Nanobody variants against a bacterial plasmid stabilization system protein

The target was a bacterial plasmid stabilization system protein, or possibly one domain of it. Its binding site took in a loop near the N terminus, the helical surface beside it, and a largely hydrophobic patch of strand residues bordered by acidic loops. The binder was a nanobody (VHH) of 121 residues.

Target sequence: MPQLIWTPAALQDIQRLYRFLAEKDLNSAKRAVATIRHSVNILAHQPQVGRPVEEMDTEFREWPIDFGNSGYIALYHFDGHTAVLLAVRHQSEAGY

Starting nanobody: EVQLVESGGGLVQPGGSLTLSCAASGFTFSSYNMAWYRQAPGKKRELVAGILTSGRTYYADSVKGRFTISRDNAKNSVYLQMNSLRAEDTAVYYCAAFTLTGDPDNYESYWGQGTLVTVSS

Structure prediction before any mutation:
Amino acid sequence: MPQLIWTPAALQDIQRLYRFLAEKDLNSAKRAVATIRHSVNILAHQPQVGRPVEEMDTEFREWPIDFGNSGYIALYHFDGHTAVLLAVRHQSEAGY
Amino acid sequence: EVQLVESGGGLVQPGGSLTLSCAASGFTFSSYNMAWYRQAPGKKRELVAGILTSGRTYYADSVKGRFTISRDNAKNSVYLQMNSLRAEDTAVYYCAAFTLTGDPDNYESYWGQGTLVTVSS
């Protein structure tokens, strides 16, 4: 029943994050993408684990993703039935 | 060949209304989720609204209550009814189609070329 729907914007974010790291270290870029994909899978089964986003409707949630000494943040929408992955950013980025 | 063709953009005064349409071809429309995104000059592309194959919808906070997304699978079309338009709604509006759940390696998504909406006095 629960599933995670990936949006085009979220996939573009993954590609952007991959390209940024791959310029410095291809193996780190591959591990980062794998970590993000693995981590967001929890949202398909436990979509309520994310935290509400300040200044947004309560149906918007963030899910932090640890990676080395830093991390990523996934933005998703959950209406009580379906989780939709909207964006992914590095934790140091100023927003989505 | 997959095509998404947006139409209905134009110049409108604040408080006015417009209906955007997106005609789809080249894929099984009823199997795809649909969304509208917009991009204003100097800004990042942002979500406006989405409609899933189940019929469930989601909206950006900035448009909730003013905009309504709908789809007509018989016409292979998705619509955006925009009411109570404001200057900040000025942007190029893009239609997107996507089908992926759970496996980004098999992702299929498409974007239209965009239609301009200008809200100005």

All structures and outcomes were computed, and none was confirmed by experiment. Residues were numbered sequentially along each chain, without an antibody numbering scheme. Each variant was made from, and ranked against, the best design up to that point, called the parent.

1. The edit F98->I fell in CDR3 of the starting nanobody, where the phenylalanine lay against target residues I5, W6, T7 and P8. With this edit, the binder was expected to bind far less tightly, and the parent was kept. The variant could not be placed on the target with confidence. Isoleucine is hydrophobic but shorter and branched near the backbone, so it probably could not cover this stretch of the target as a flat ring did.

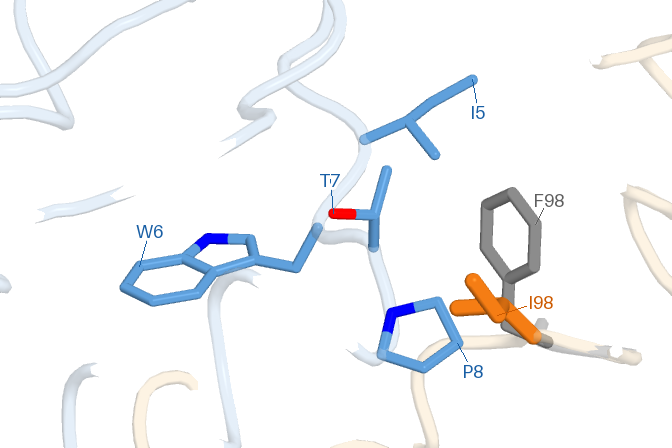
F98->I is shown with the binder's old side chain in gray, its new one in orange, and target residues I5, W6, T7 and P8 in blue. Here and below, any dashes link polar atoms that lie close in one sampled model; the text counts only contacts that most of the models share.

2. In CDR2, L52->F replaced a leucine that rested on target I5, T82 and V84. The variant was predicted to be strongly affinity-lowering and was set aside. No reliable bound arrangement emerged, so its contacts could not be read. One plausible explanation was that the space among these target side chains suited leucine but could not accept a larger, rigid ring.

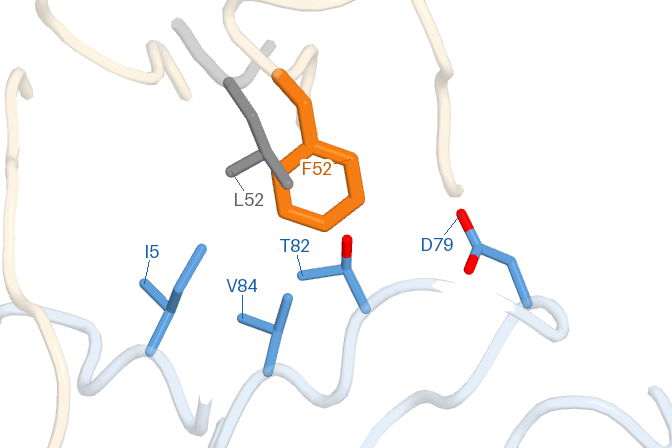
The binder edit L52->F is shown beside target I5, D79, T82 and V84.

3. Y107->W altered a CDR3 tyrosine that touched target W6, T7, P8 and L11, where the N-terminal loop runs into a helix. The computed outcome for engagement of the target was a large loss, and the parent stayed. The position of the variant on the target was uncertain. Tryptophan preserved aromatic character, which suggested that the size of tyrosine, its hydroxyl group or both also mattered.

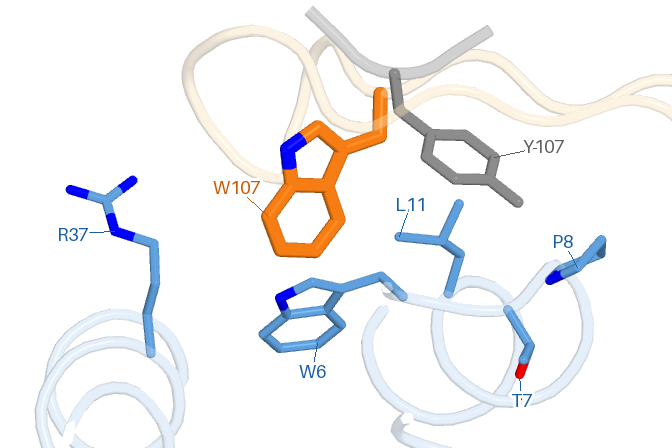
Y107->W in the binder appears with target W6, T7, P8, L11 and R37.

4. Y58->K changed the CDR2 tyrosine that lay across the target's strand residues H77, V84 and L86. The edit was modelled as highly unfavorable for binding and was not retained. The prediction gave no dependable complex. Lysine would have put a flexible, charged chain over a mostly nonpolar patch, probably giving up the packing of the ring while adding the cost of shielding a charge from water.

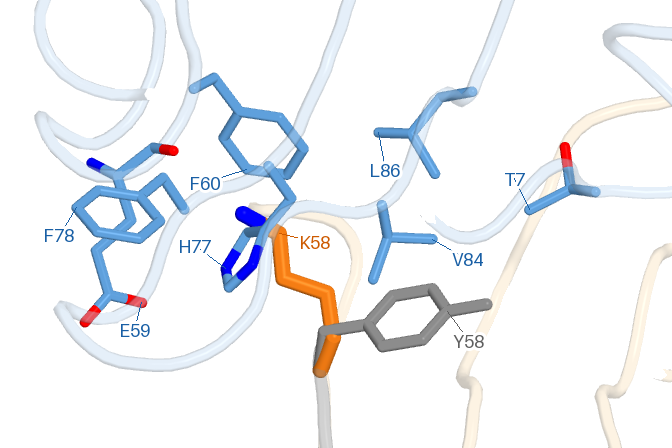
The binder edit Y58->K is drawn among target residues including F60, H77, V84 and L86.

5. Through Y107->R, the binder was modified at the CDR3 tyrosine that contacted target W6, T7, P8 and L11. Its predicted affinity fell sharply, leaving the parent in place. No binding mode could be assigned with confidence. Arginine has a planar tip, but these target residues offered no opposite charge. Taken with the tryptophan variant, the result pointed to a site suited to an uncharged ring of about tyrosine's size.

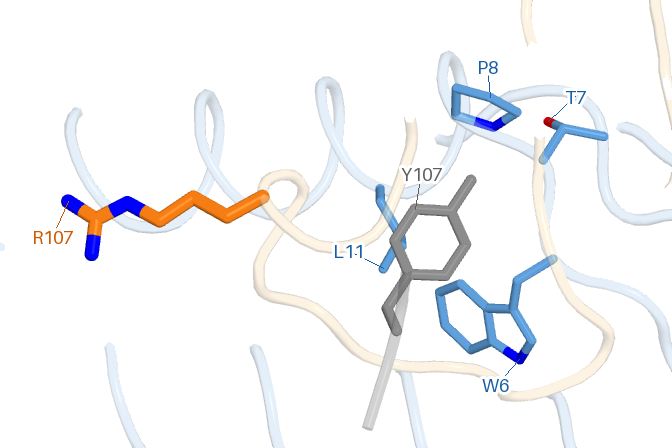
Y107->R in the binder is shown against target W6, T7, P8 and L11.

6. P104->I replaced a CDR3 proline that sat against target W6 and R37. Due to this edit, the modelled interaction was reinforced, and the variant became the parent. Isoleucine kept those contacts and also reached target L11, although binder R56 lost its hydrogen bond to target H81. The gain probably came from fuller hydrophobic packing against the helical surface, and release of proline's constraint on the loop backbone may have contributed.

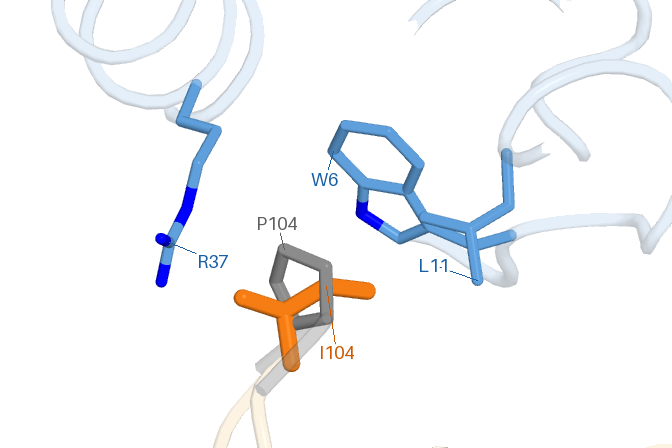
The binder edit P104->I is shown with target W6, L11 and R37.

7. L52->S changed the CDR2 leucine that touched target I5, T82 and V84. With serine there, the binder was expected to bind much more weakly, and leucine was retained. The variant had no well-defined placement on the target. A small polar side chain would probably have left the nonpolar surface uncovered. Since phenylalanine had also fared poorly, the position appeared to need both hydrophobicity and a particular size.

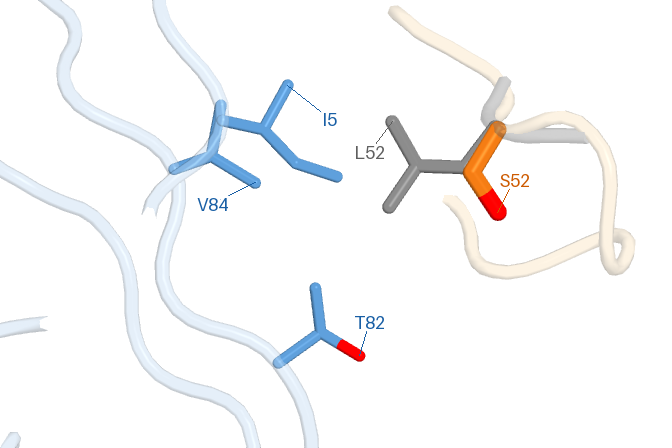
L52->S in the binder appears next to target I5, T82 and V84.

8. S109->V fell near the end of CDR3, where the serine contacted target P8. The variant was predicted to be roughly affinity-preserving and did not replace the parent. Valine also lay against P8. Elsewhere, binder R56 regained its hydrogen bond to target H81, while binder L47 lost contact with target L86 and binder Y107 with target P8. These shifts may have offset one another.

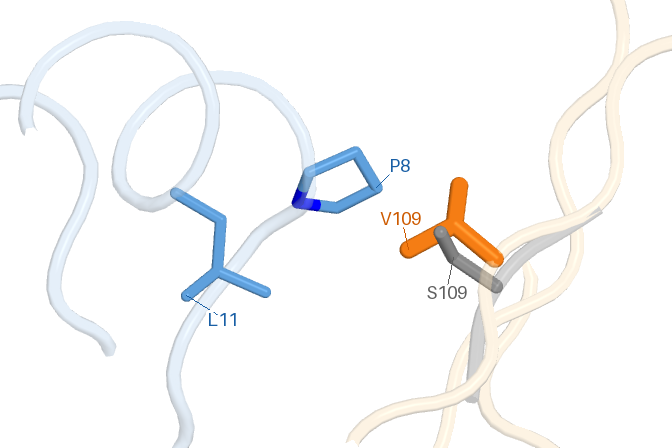
The binder edit S109->V is drawn with target P8 and L11.

9. F98->L exchanged the CDR3 ring that covered target I5, W6, T7 and P8 for an aliphatic side chain. The predicted outcome for engagement of the target was a large loss, so the parent was unchanged. No trustworthy model of the complex resulted. Leucine branches farther from the backbone than isoleucine, so their similar outcomes implicated the missing ring more than the position of the branch.

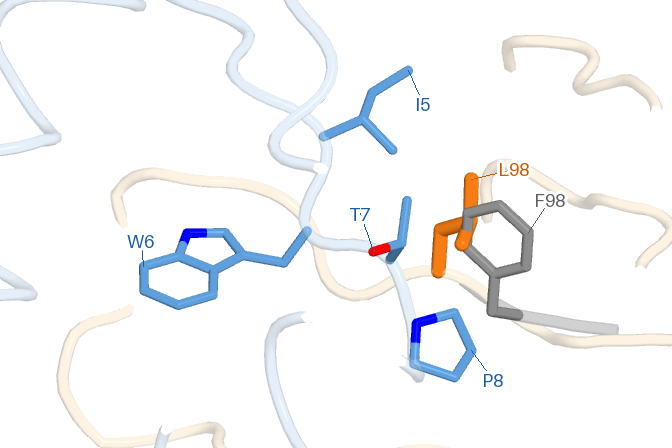
F98->L in the binder is shown alongside target I5, W6, T7 and P8.

10. L100->G removed a CDR3 side chain that had touched target W6 in the starting design but made no consistent target contact in the parent. The edit was computed to be favorable for binding and was carried forward alongside P104->I. Glycine only grazed target Q3 and I5, and the hydrogen bond from binder R56 to target H81 reappeared. Such light contact did not itself explain the gain. Removing unused bulk may have let CDR3 settle more easily along the target's N-terminal loop.

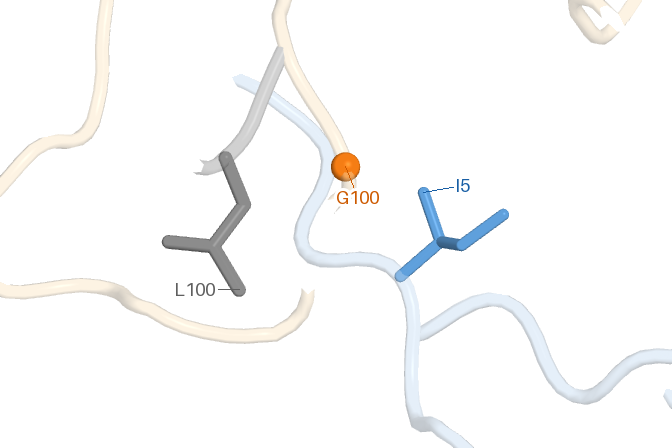
The binder edit L100->G is shown near target I5.

11. Through G100->N, the binder acquired a small polar side chain where glycine had lightly brushed target Q3 and I5. Its predicted affinity held about steady, and the parent kept glycine. Asparagine made only marginal contact with I5, and binder K44, in the framework, gained a hydrogen bond to the backbone of target Y96. The unusual flexibility of glycine therefore seemed dispensable, and the absence of a large hydrophobic group was more likely what counted.

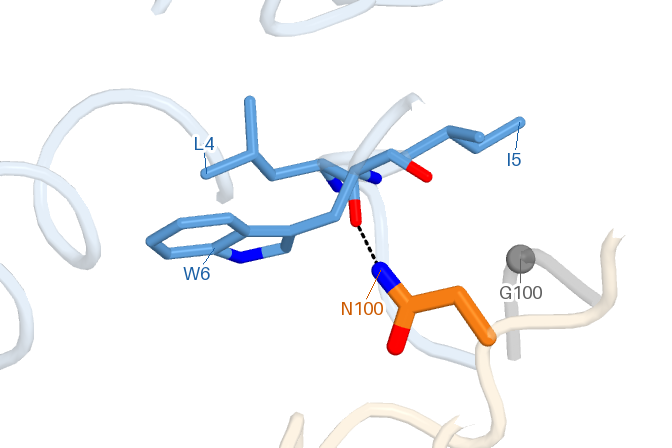
G100->N in the binder appears with target L4, I5 and W6.

12. Y58->F took the hydroxyl group off the CDR2 ring that rested on target H77, V84 and L86. The modelled interaction was essentially undisturbed, and the edit was not carried forward. Phenylalanine lay against the same target residues. Set beside the lysine variant, this suggested that the aromatic ring supplied the useful packing on the strands and that the hydroxyl added little.

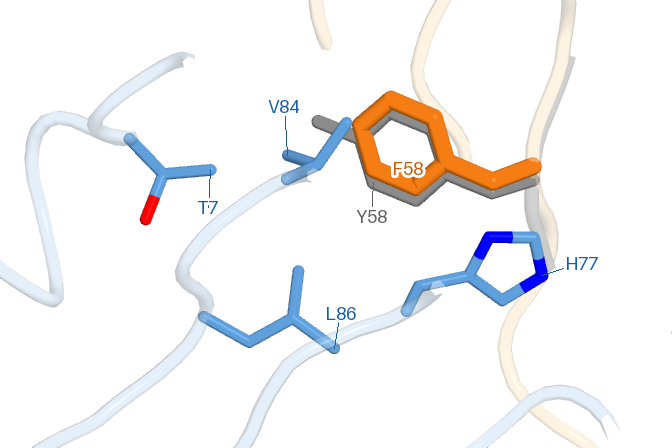
The binder edit Y58->F is drawn against target T7, H77, V84 and L86.

13. R56->M replaced a CDR2 arginine that formed a salt bridge with target D79 and both touched and hydrogen-bonded to target H81. With this edit, the binder was expected to bind about as tightly, and the parent stayed. Methionine lay against D79, and binder G100 gained a backbone-to-backbone hydrogen bond with target W6. Binder L52, F98 and I104 lost contact with target V84, I5 and W6, respectively. The salt bridge may have contributed little, as is common for ion pairs exposed to water, or the new backbone bond may have made up for it.

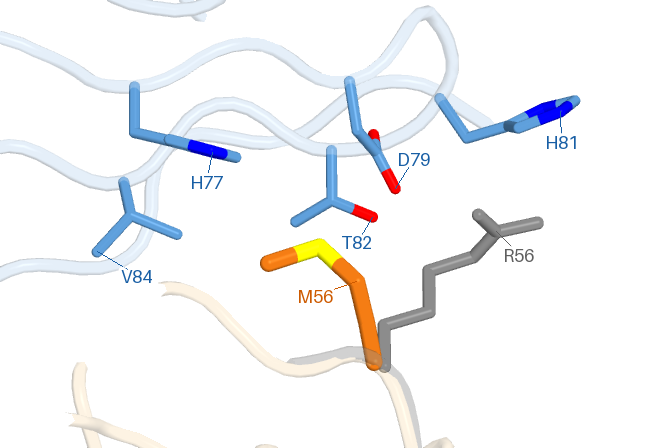
R56->M in the binder is shown with target H77, D79, H81, T82 and V84.

14. F98->Q put a polar amide in place of the CDR3 ring that contacted target I5, W6, T7 and P8. The variant was predicted to be strongly affinity-lowering and was dropped. Glutamine formed a hydrogen bond to the backbone of W6 and still touched T7 and P8, but it no longer packed against I5 or W6. The added hydrogen bond apparently could not substitute for a broad nonpolar face.

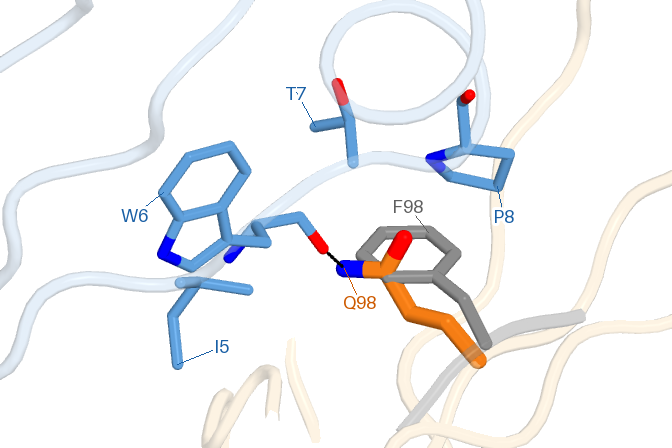
The binder edit F98->Q appears beside target I5, W6, T7 and P8.

15. F98->L was made again, now in the parent carrying G100, where the phenylalanine still lay on target I5, W6, T7 and P8. The edit was computed to be highly unfavorable for binding, and phenylalanine was kept. Once more, the bound arrangement could not be predicted reliably. Whatever freedom the nearby glycine gave CDR3, it did not seem to relieve the need for the ring.

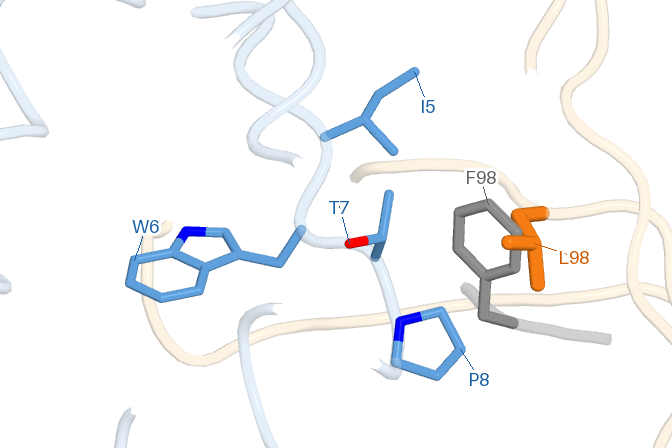
F98->L in the binder is drawn with target I5, W6, T7 and P8.

16. Through G100->F, the binder received an aromatic side chain at the CDR3 position that just reached target Q3 and I5. Its predicted affinity fell, and glycine remained. Phenylalanine packed against Q3 and I5, so closer side-chain contact did not mean a better design. Both leucine and phenylalanine ranked below glycine while asparagine matched it, which suggested that hydrophobic bulk here hindered the fit of the surrounding loop.

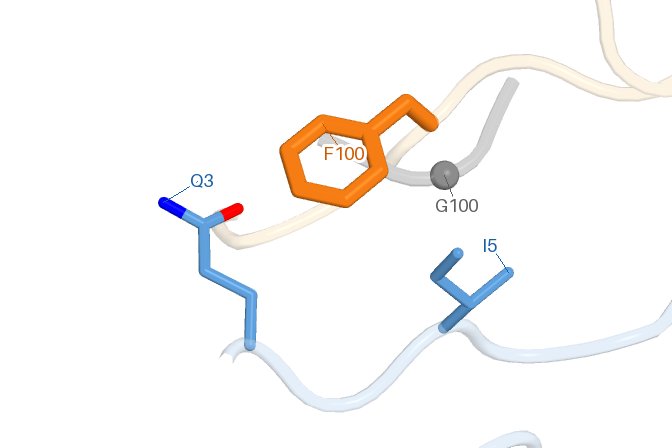
The binder edit G100->F is shown next to target Q3 and I5.

17. S109->V was repeated in the parent carrying G100, with the CDR3 serine still touching target P8. Due to this edit, the modelled interaction was reinforced, and the variant became the parent. Valine stayed on P8, binder G100 gained a backbone-to-backbone hydrogen bond with target W6, and the backbone of binder G102 bonded to target R37. Binder L52 lost contact with target V84 and binder F98 with target I5, while binder R56 lost its hydrogen bond to target H81. The same edit had been neutral in variant 8, whose parent differed only in having L100. Valine may therefore have helped only once the smaller residue allowed the CDR3 backbone to approach the target.

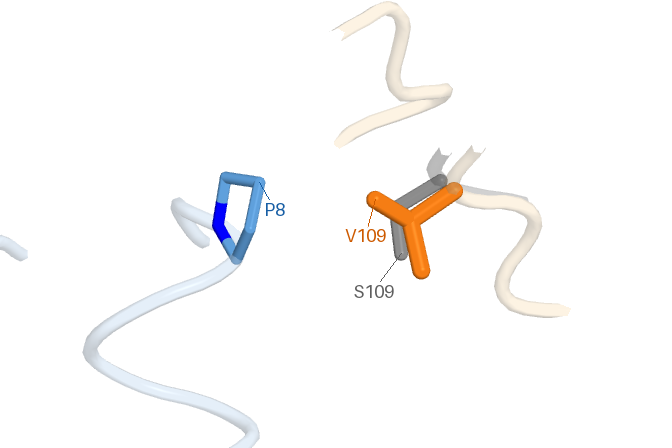
S109->V in the binder is shown with target P8.

The best design overall was variant 17, which carried P104->I + L100->G + S109->V, all in CDR3. It ranked far above the starting nanobody, and its interface was predicted with confidence.

Final nanobody: EVQLVESGGGLVQPGGSLTLSCAASGFTFSSYNMAWYRQAPGKKRELVAGILTSGRTYYADSVKGRFTISRDNAKNSVYLQMNSLRAEDTAVYYCAAFTGTGDIDNYEVYWGQGTLVTVSS

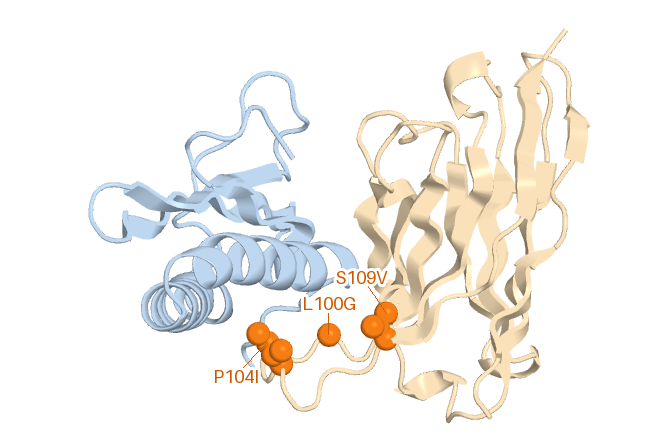
The whole final complex is shown with the target in pale blue, the binder in pale orange, and the side chains that differ from the start as orange spheres.

For this target, the predictions favored closely fitted, largely nonpolar side chains on two surfaces. On the N-terminal loop and neighboring helices, they favored binder F98 and Y107 around target W6 to L11, with isoleucine at binder position 104 reaching target L11 and R37. They preferred glycine or asparagine at binder position 100 and, with glycine there, valine at 109 against target P8. On and beside the strands, they favored leucine at binder position 52 and either tyrosine or phenylalanine at 58, over target H77, V84 and L86. At the acidic border, binder position 56 accepted arginine or methionine, while the salt bridges from binder K64 to target D57 and E59 went untested. The changes to avoid, according to the predictions, were aliphatic or amide replacements for binder F98, tryptophan or arginine at 107, a bulky ring or small polar residue at 52, lysine at 58, and large hydrophobic side chains at 100.